Mutating a minibinder against a Mor transcription activator family protein

The binder covered a mostly helical surface of a Mor transcription activator family protein from Eubacteriales, where leucine, isoleucine and aromatic side chains lay among charged residues and short loops. All structures and binding outcomes here came from prediction, and none was measured.

Target sequence: MSYISAEKVLPTELINQIHKYVSGECLYIPVMHKKRKVWGMKSGYRQELDIRDSNIFALHQKGISVSELSEKYFLSEKSIYRIISKMSSIM

Starting binder, 91 residues: NEKEDYLEMFEVGADMMYQIGKKMPGFDLTEKEADKLIDNARKKLEKNIDLLKLVIDMIIRFHEIRKEGDKEAQKKAIKIFFKILKEIANQ

Co-folded model of the target and the binder:
């Protein structure tokens, strides 16, 4: 549907539900689109993050600086250090 | 535990959105302001798991937009995201 693609940036309904929540009115927020709003993407998105973290750690072990990793992955140096520390404790 | 996973996803996702957004014209949030905003929003979100899940859904939708390569949609999504974080942090 063409309307869905035009609003895929951030659905107006999601924004409005967040504003009601923040403004002190707490309403049950239904899933706006069954397949795209099912929390199942947590498994896929989490896996992508795990792969990214593994890649960051491997590149750092090969001598790529935190500054270069920060630019490559669009993360602050603070986040890069945290990821490296976490991966070191796992491995 | 599930809440700590969501908070990590929030912090890393918000950091990535800032690092991308600061390279775009018209984005006027400094790194120190963004760090404080993300930290303040985190404190509110750790007390409201349902709102945290909605914010994570915004981050995941941003990731989908990035895969499609639509820079204008990315810019809009980042601006909306940080506007909503300001509202969350100020409640």
């Amino acid at each position: 549907m063409s309307y869905i693609s035009a609003e895929k940036v951030l659905p107006t309904e999601l924004i409005n539900q967040i504003h009601k929540y923040v403004s002190g009115e707490c309403l049950y927020i239904p899933v706006m689109h069954k397949k795209r709003k099912v929390w199942g993407m947590k498994s896929g998105y989490r896996q992508e993050l795990d792969i990214r973290d593994s890649n960051i750690f491997a590149l750092h072990q090969k001598g790529i600086s935190v500054s270069e990793l920060s630019e490559k992955y669009f993360l602050s140096e603070k986040s890069i250090y945290r990821i490296i520390s976490k991966m070191s404790s796992i491995m | 535990n599930e809440k700590e996973d969501y908070l990590e996803m929030f912090e890393v996702g918000a950091d990535m959105m800032y690092q991308i957004g600061k390279k775009m014209p018209g984005f006027d949030l400094t790194e120190k302001e963004a760090d404080k905003l993300i930290d303040n929003a985190r404190k509110k979100l750790e007390k409201n798991i349902d709102l945290l899940k909605l914010v994570i859904d915004m981050i995941i939708r941003f990731h989908e937009i990035r895969k499609e390569g639509d820079k204008e949609a990315q810019k809009k999504a980042i601006k909306i995201f940080f506007k909503i974080l300001k509202e969350i942090a100020n409640q």

Each candidate was compared with the parent sequence, meaning the best design up to that point. All mutations were in the binder.

Candidate 1 combined R61F, E68K and A77E. R61 had grazed target V9 and P11, A77 had grazed target V9 and L10, and E68 had no lasting contact. The combination ranked better and became the parent sequence. The binder repositioned, with F61 against target P11, E77 brushing that proline and K68 still free. An aromatic ring suits proline's nonpolar face, but no mutation could be credited individually.

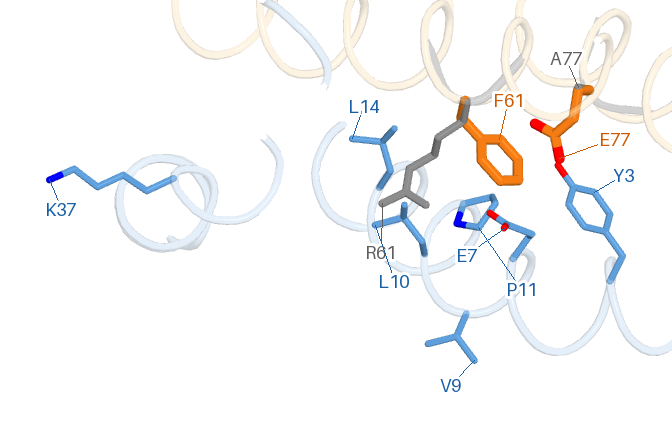
R61F and A77E near target V9, L10 and P11, with old side chains gray, new ones orange and target residues blue. These views use one predicted model apiece and draw its polar contacts as dashes; only those that persist from model to model count as bonds in the text.

Candidate 2 carried Q91I at the binder's C-terminus, where glutamine had lightly touched target Y21 and V22. It was predicted to be tolerated, without a gain, and was not kept. Isoleucine settled against target V22, but a greasy contact on a potentially mobile chain end may be worth little.

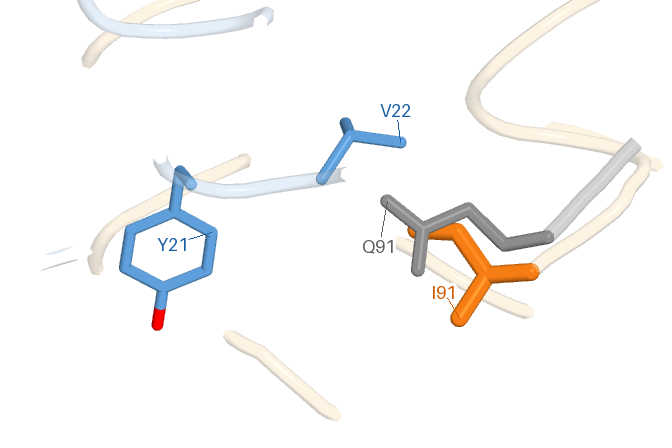
Q91I with target Y21 and V22.

Candidate 3 tried M58L in helix 3, where methionine lay against target L14 and I18. The ranking hardly moved, and the parent sequence stayed. Leucine reached the same residues, so in this arrangement either hydrophobic side chain apparently served.

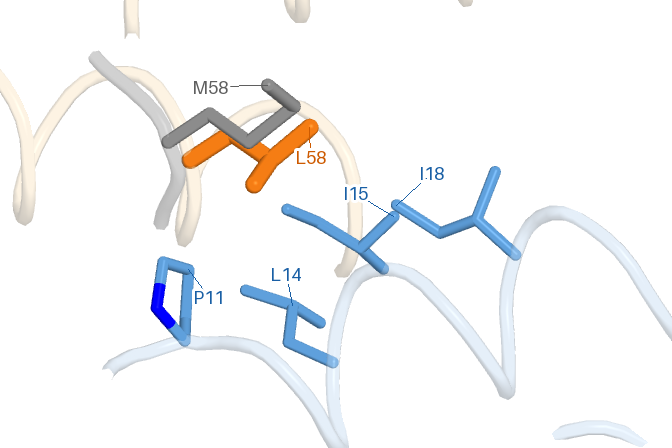
M58L with target L14 and I18.

Candidate 4 made N48D, in a binder loop resting on target Y21. The mutation was computed to be neutral and was left out. Aspartate kept the contact and added a hydrogen bond to the tyrosine, which perhaps only replaced bonds to water.

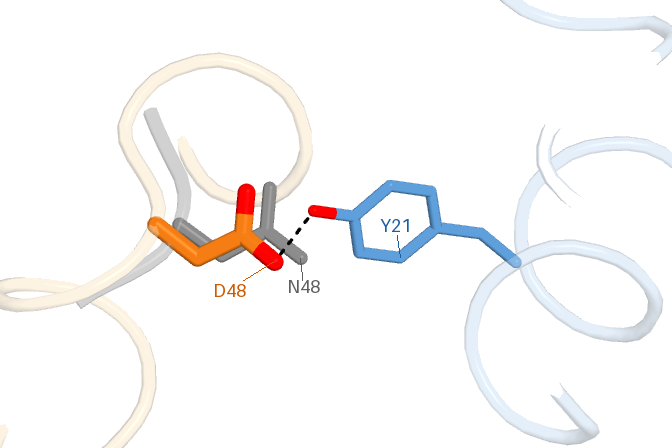
N48D with target Y21.

Candidate 5 introduced D15N in helix 1. The aspartate had nestled against target L75 and S76, hydrogen bonding to the S76 backbone and to S76 and S79. This was predicted to be severely damaging and was rejected. The binder could no longer be placed reliably. Asparagine is almost the same size, but trades a charged oxygen acceptor for an amide donor, so the site probably needed the full carboxylate.

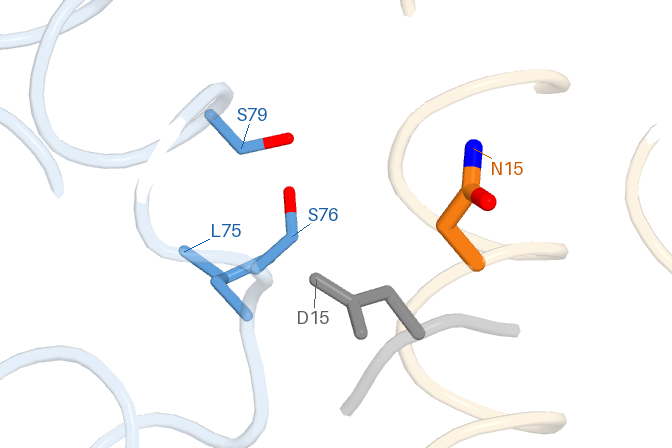
D15N with target L75, S76 and S79.

Candidate 6 carried K67M, at a lysine that formed a salt bridge with target E48. It ranked worse and was dropped. Methionine found no regular partner, and the binder moved, gaining contacts to target R46 and W39 while binder I60 left target M41. Losing the charge pair was the likely cost.

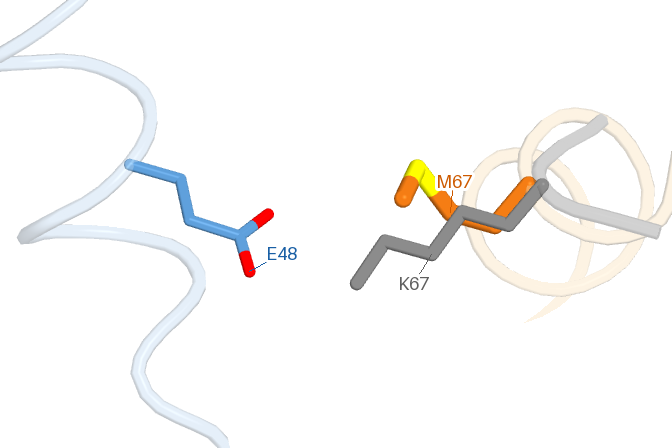
K67M with target E48.

Candidate 7 combined M16E, E77F and I84E. M16 had leaned on target F74, E77 had skimmed target P11, and I84 had lain against target I18 and H19. Together they were predicted to weaken binding, and the set was discarded. In an altered pose, E16 paired with target R52 and touched target L75, while F77 and E84 engaged nothing consistently. Putting a charge in place of hydrophobic I84 was a plausible culprit, though it was never tested alone.

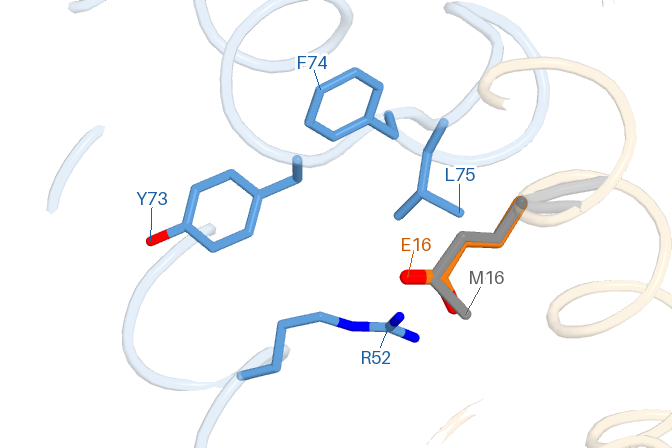
M16E with target R52, F74 and L75, the old binder overlaid on the new pose.

Candidate 8 took M16E alone, again replacing the methionine beside target F74. It was predicted to be advantageous and became the parent sequence. E16 formed a salt bridge with target R52 and touched target L75, while binder V12 took over from D15 against that leucine. Complementing the arginine probably helped. The result also pointed to E77F, I84E or both as the trouble in candidate 7.

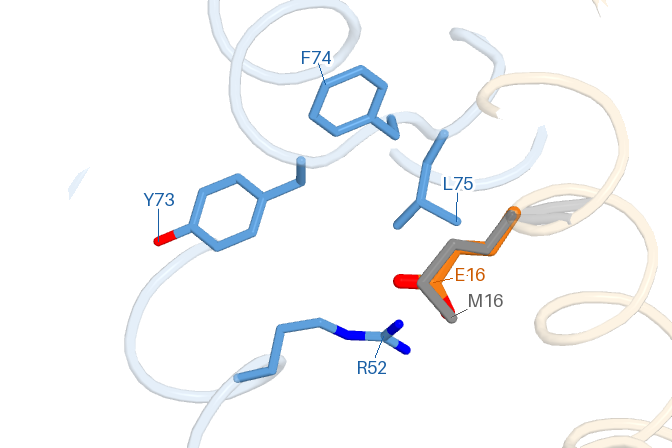
M16E with target R52, Y73, F74 and L75.

Candidate 9 brought together E8K, E64P and I65V. E8 had made a salt bridge with target K86 while sitting near the negative target D53, E64 had been near the likewise negative target E48, and I65 had no persistent contact. The trio ranked far worse and was abandoned. No trustworthy complex emerged. Lysine could have repelled target K86, and proline could have disrupted binder helix 3, but the effects were not separated.

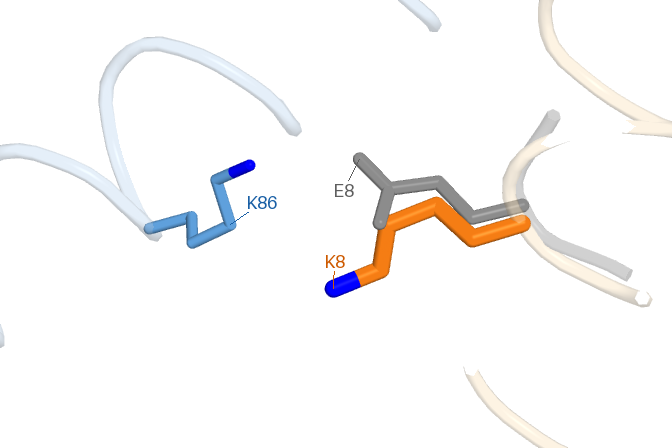
E8K with target K86.

Candidate 10 made V12L, where valine rested on target L75. The mutation was computed to be favorable and joined the parent sequence. Leucine reached target S79 and I83, and binder D15 regained its contact with target L75. The longer side chain probably filled this space more fully, and leucine also generally suits a helix better than valine.

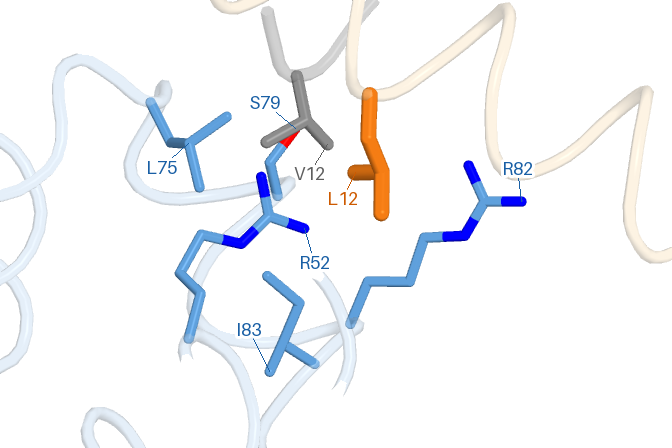
V12L with target L75, S79 and I83.

Candidate 11 tried Q19E, at a glutamine lying across target F74, L75 and S76. It was predicted to weaken binding sharply and was not retained. Glutamate touched the same residues, so the contacts alone did not explain the drop. A partly buried charge, about a helical turn from the binder's acidic D15 and E16, may have been costly.

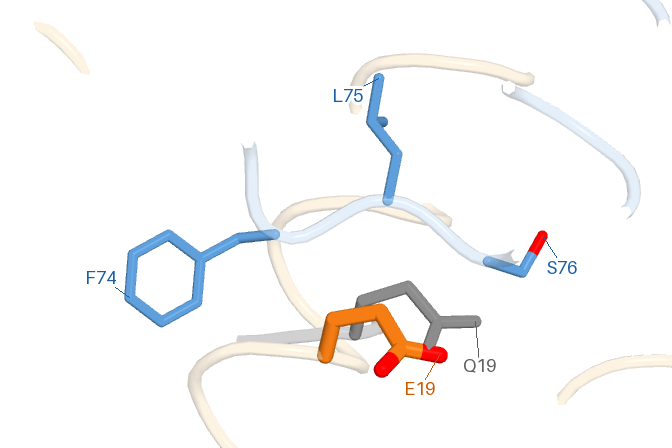
Q19E with target F74, L75 and S76.

Candidate 12 combined I59L, E77R and E87G. I59 had sat against target Y45, E87 against target Q17 and Y21, and E77 had no regular partner by then. The set was computed to be unfavorable and was dropped. The binder shifted, L59 lost the tyrosine, R77 stayed unengaged and G87 only brushed target Y21. Lost packing or glycine's poor fit in helices could have contributed, with no way to apportion blame.

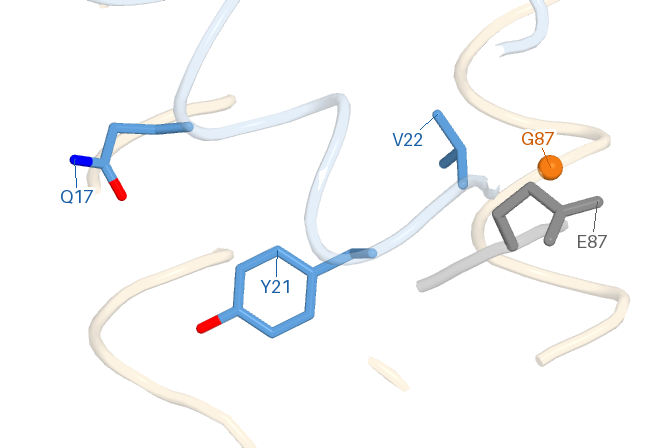
E87G with target Q17, Y21 and V22.

Candidate 13 returned to M58L, though in the current parent sequence methionine no longer contacted the target consistently. It ranked worse and was rejected. Leucine met target I18, the binder moved, and binder K83 formed a salt bridge with target E25. These additions did not explain the decline. Compared with candidate 3, the result suggested that the mutation's effect depended on the surrounding sequence and pose.

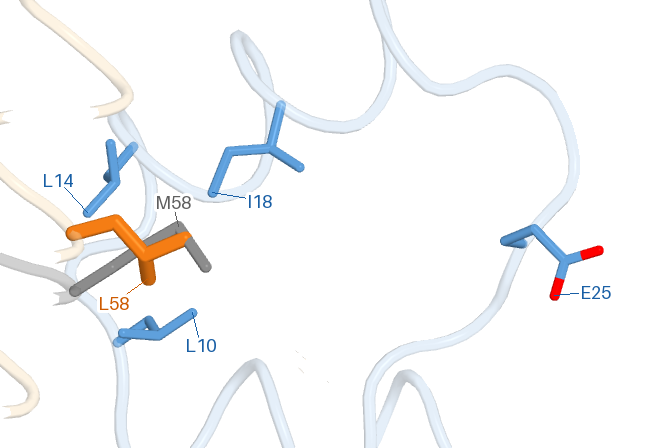
M58L with target L10, L14, I18 and E25.

Candidate 14 introduced Q19N, at the glutamine spanning target F74, L75 and S76. Predicted binding was essentially unchanged, so Q19 stayed. The shorter asparagine kept only target F74, while binder Y6 and N48 picked up target M41 and Y21, respectively. Set beside Q19E, this implied that staying uncharged mattered more here than length.

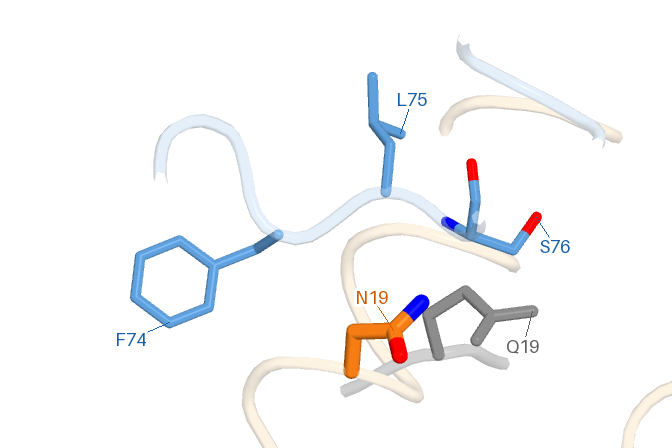
Q19N with target F74, L75 and S76.

Candidate 15 carried D5R, where aspartate had made only glancing contact with target R46. It was predicted to be tolerated but offered no improvement and was not adopted. The new arginine lay against the target's despite their matching charges, perhaps because water screened them at the interface edge.

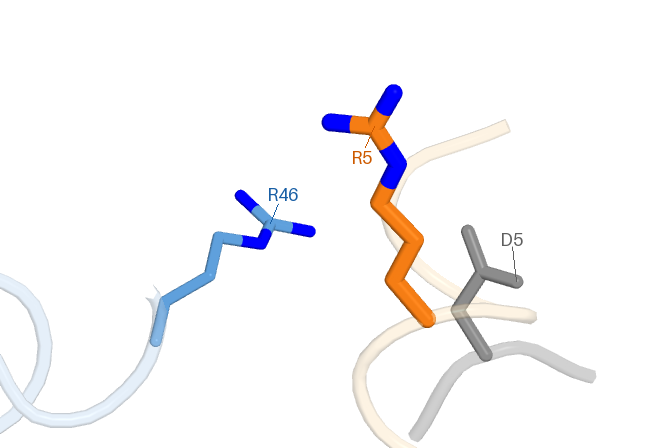
D5R with target R46.

Candidate 16 made K67R, at the lysine paired with target E48. It ranked about level, leaving the parent sequence in place. Arginine preserved the salt bridge, although binder H63 lost its hydrogen bond to that glutamate. Together with K67M, this suggested that positive charge was the useful feature.

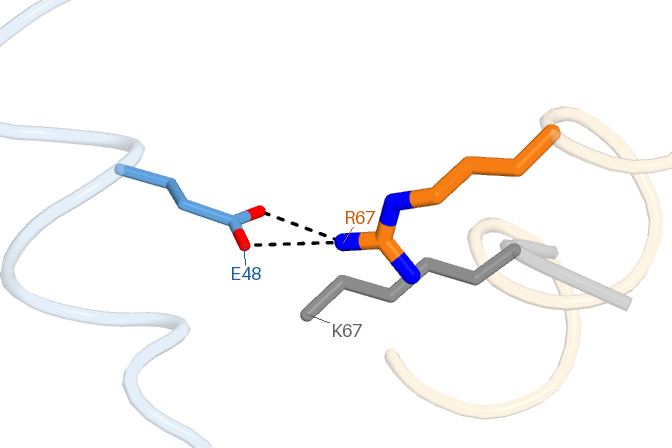
K67R with target E48.

The best design overall was candidate 10, carrying V12L, M16E, R61F, E68K and A77E. It ranked far better than the start, with a confidently predicted interface.

Final binder: NEKEDYLEMFELGADEMYQIGKKMPGFDLTEKEADKLIDNARKKLEKNIDLLKLVIDMIIFFHEIRKKGDKEAQKKEIKIFFKILKEIANQ

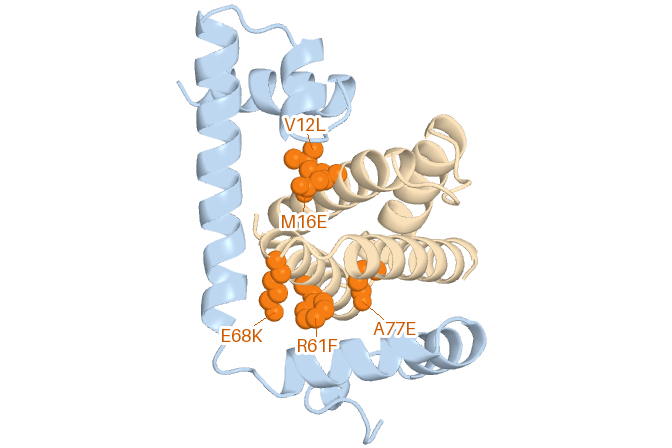
The final complex, with the target pale blue, the binder pale orange and side chains that differ from the start as orange spheres.

The predictions favored a binder whose first helix closely matched the target stretch from F74 to I83. That meant aspartate at binder position 15 for target S76 and S79, leucine at 12 for target S79 and I83, and a neutral amide at 19 beside target F74. Binder I20 and K23 also covered that phenylalanine, while E8 and E11 paired with target K86 and R82. Glutamate was preferred to methionine at binder position 16, although its salt bridge to target R52 was not a steady feature of the final model.

On helix 3, the predictions favored lysine or arginine at binder position 67 opposite target E48, with binder I59, I60 and H63 around target Y45. Binder L51, L54 and I84 supplied hydrophobic cover for target L14, L10 and I18, though none was tested alone.

The clearest things to avoid were neutralizing binder D15, making position 19 acidic and removing the positive charge at 67. Reversing binder E8, putting proline or glycine into helices and charging position 84 were suspect, on the weaker evidence of combined mutations. Extra contacts at binder positions 48 and 91 brought no predicted benefit.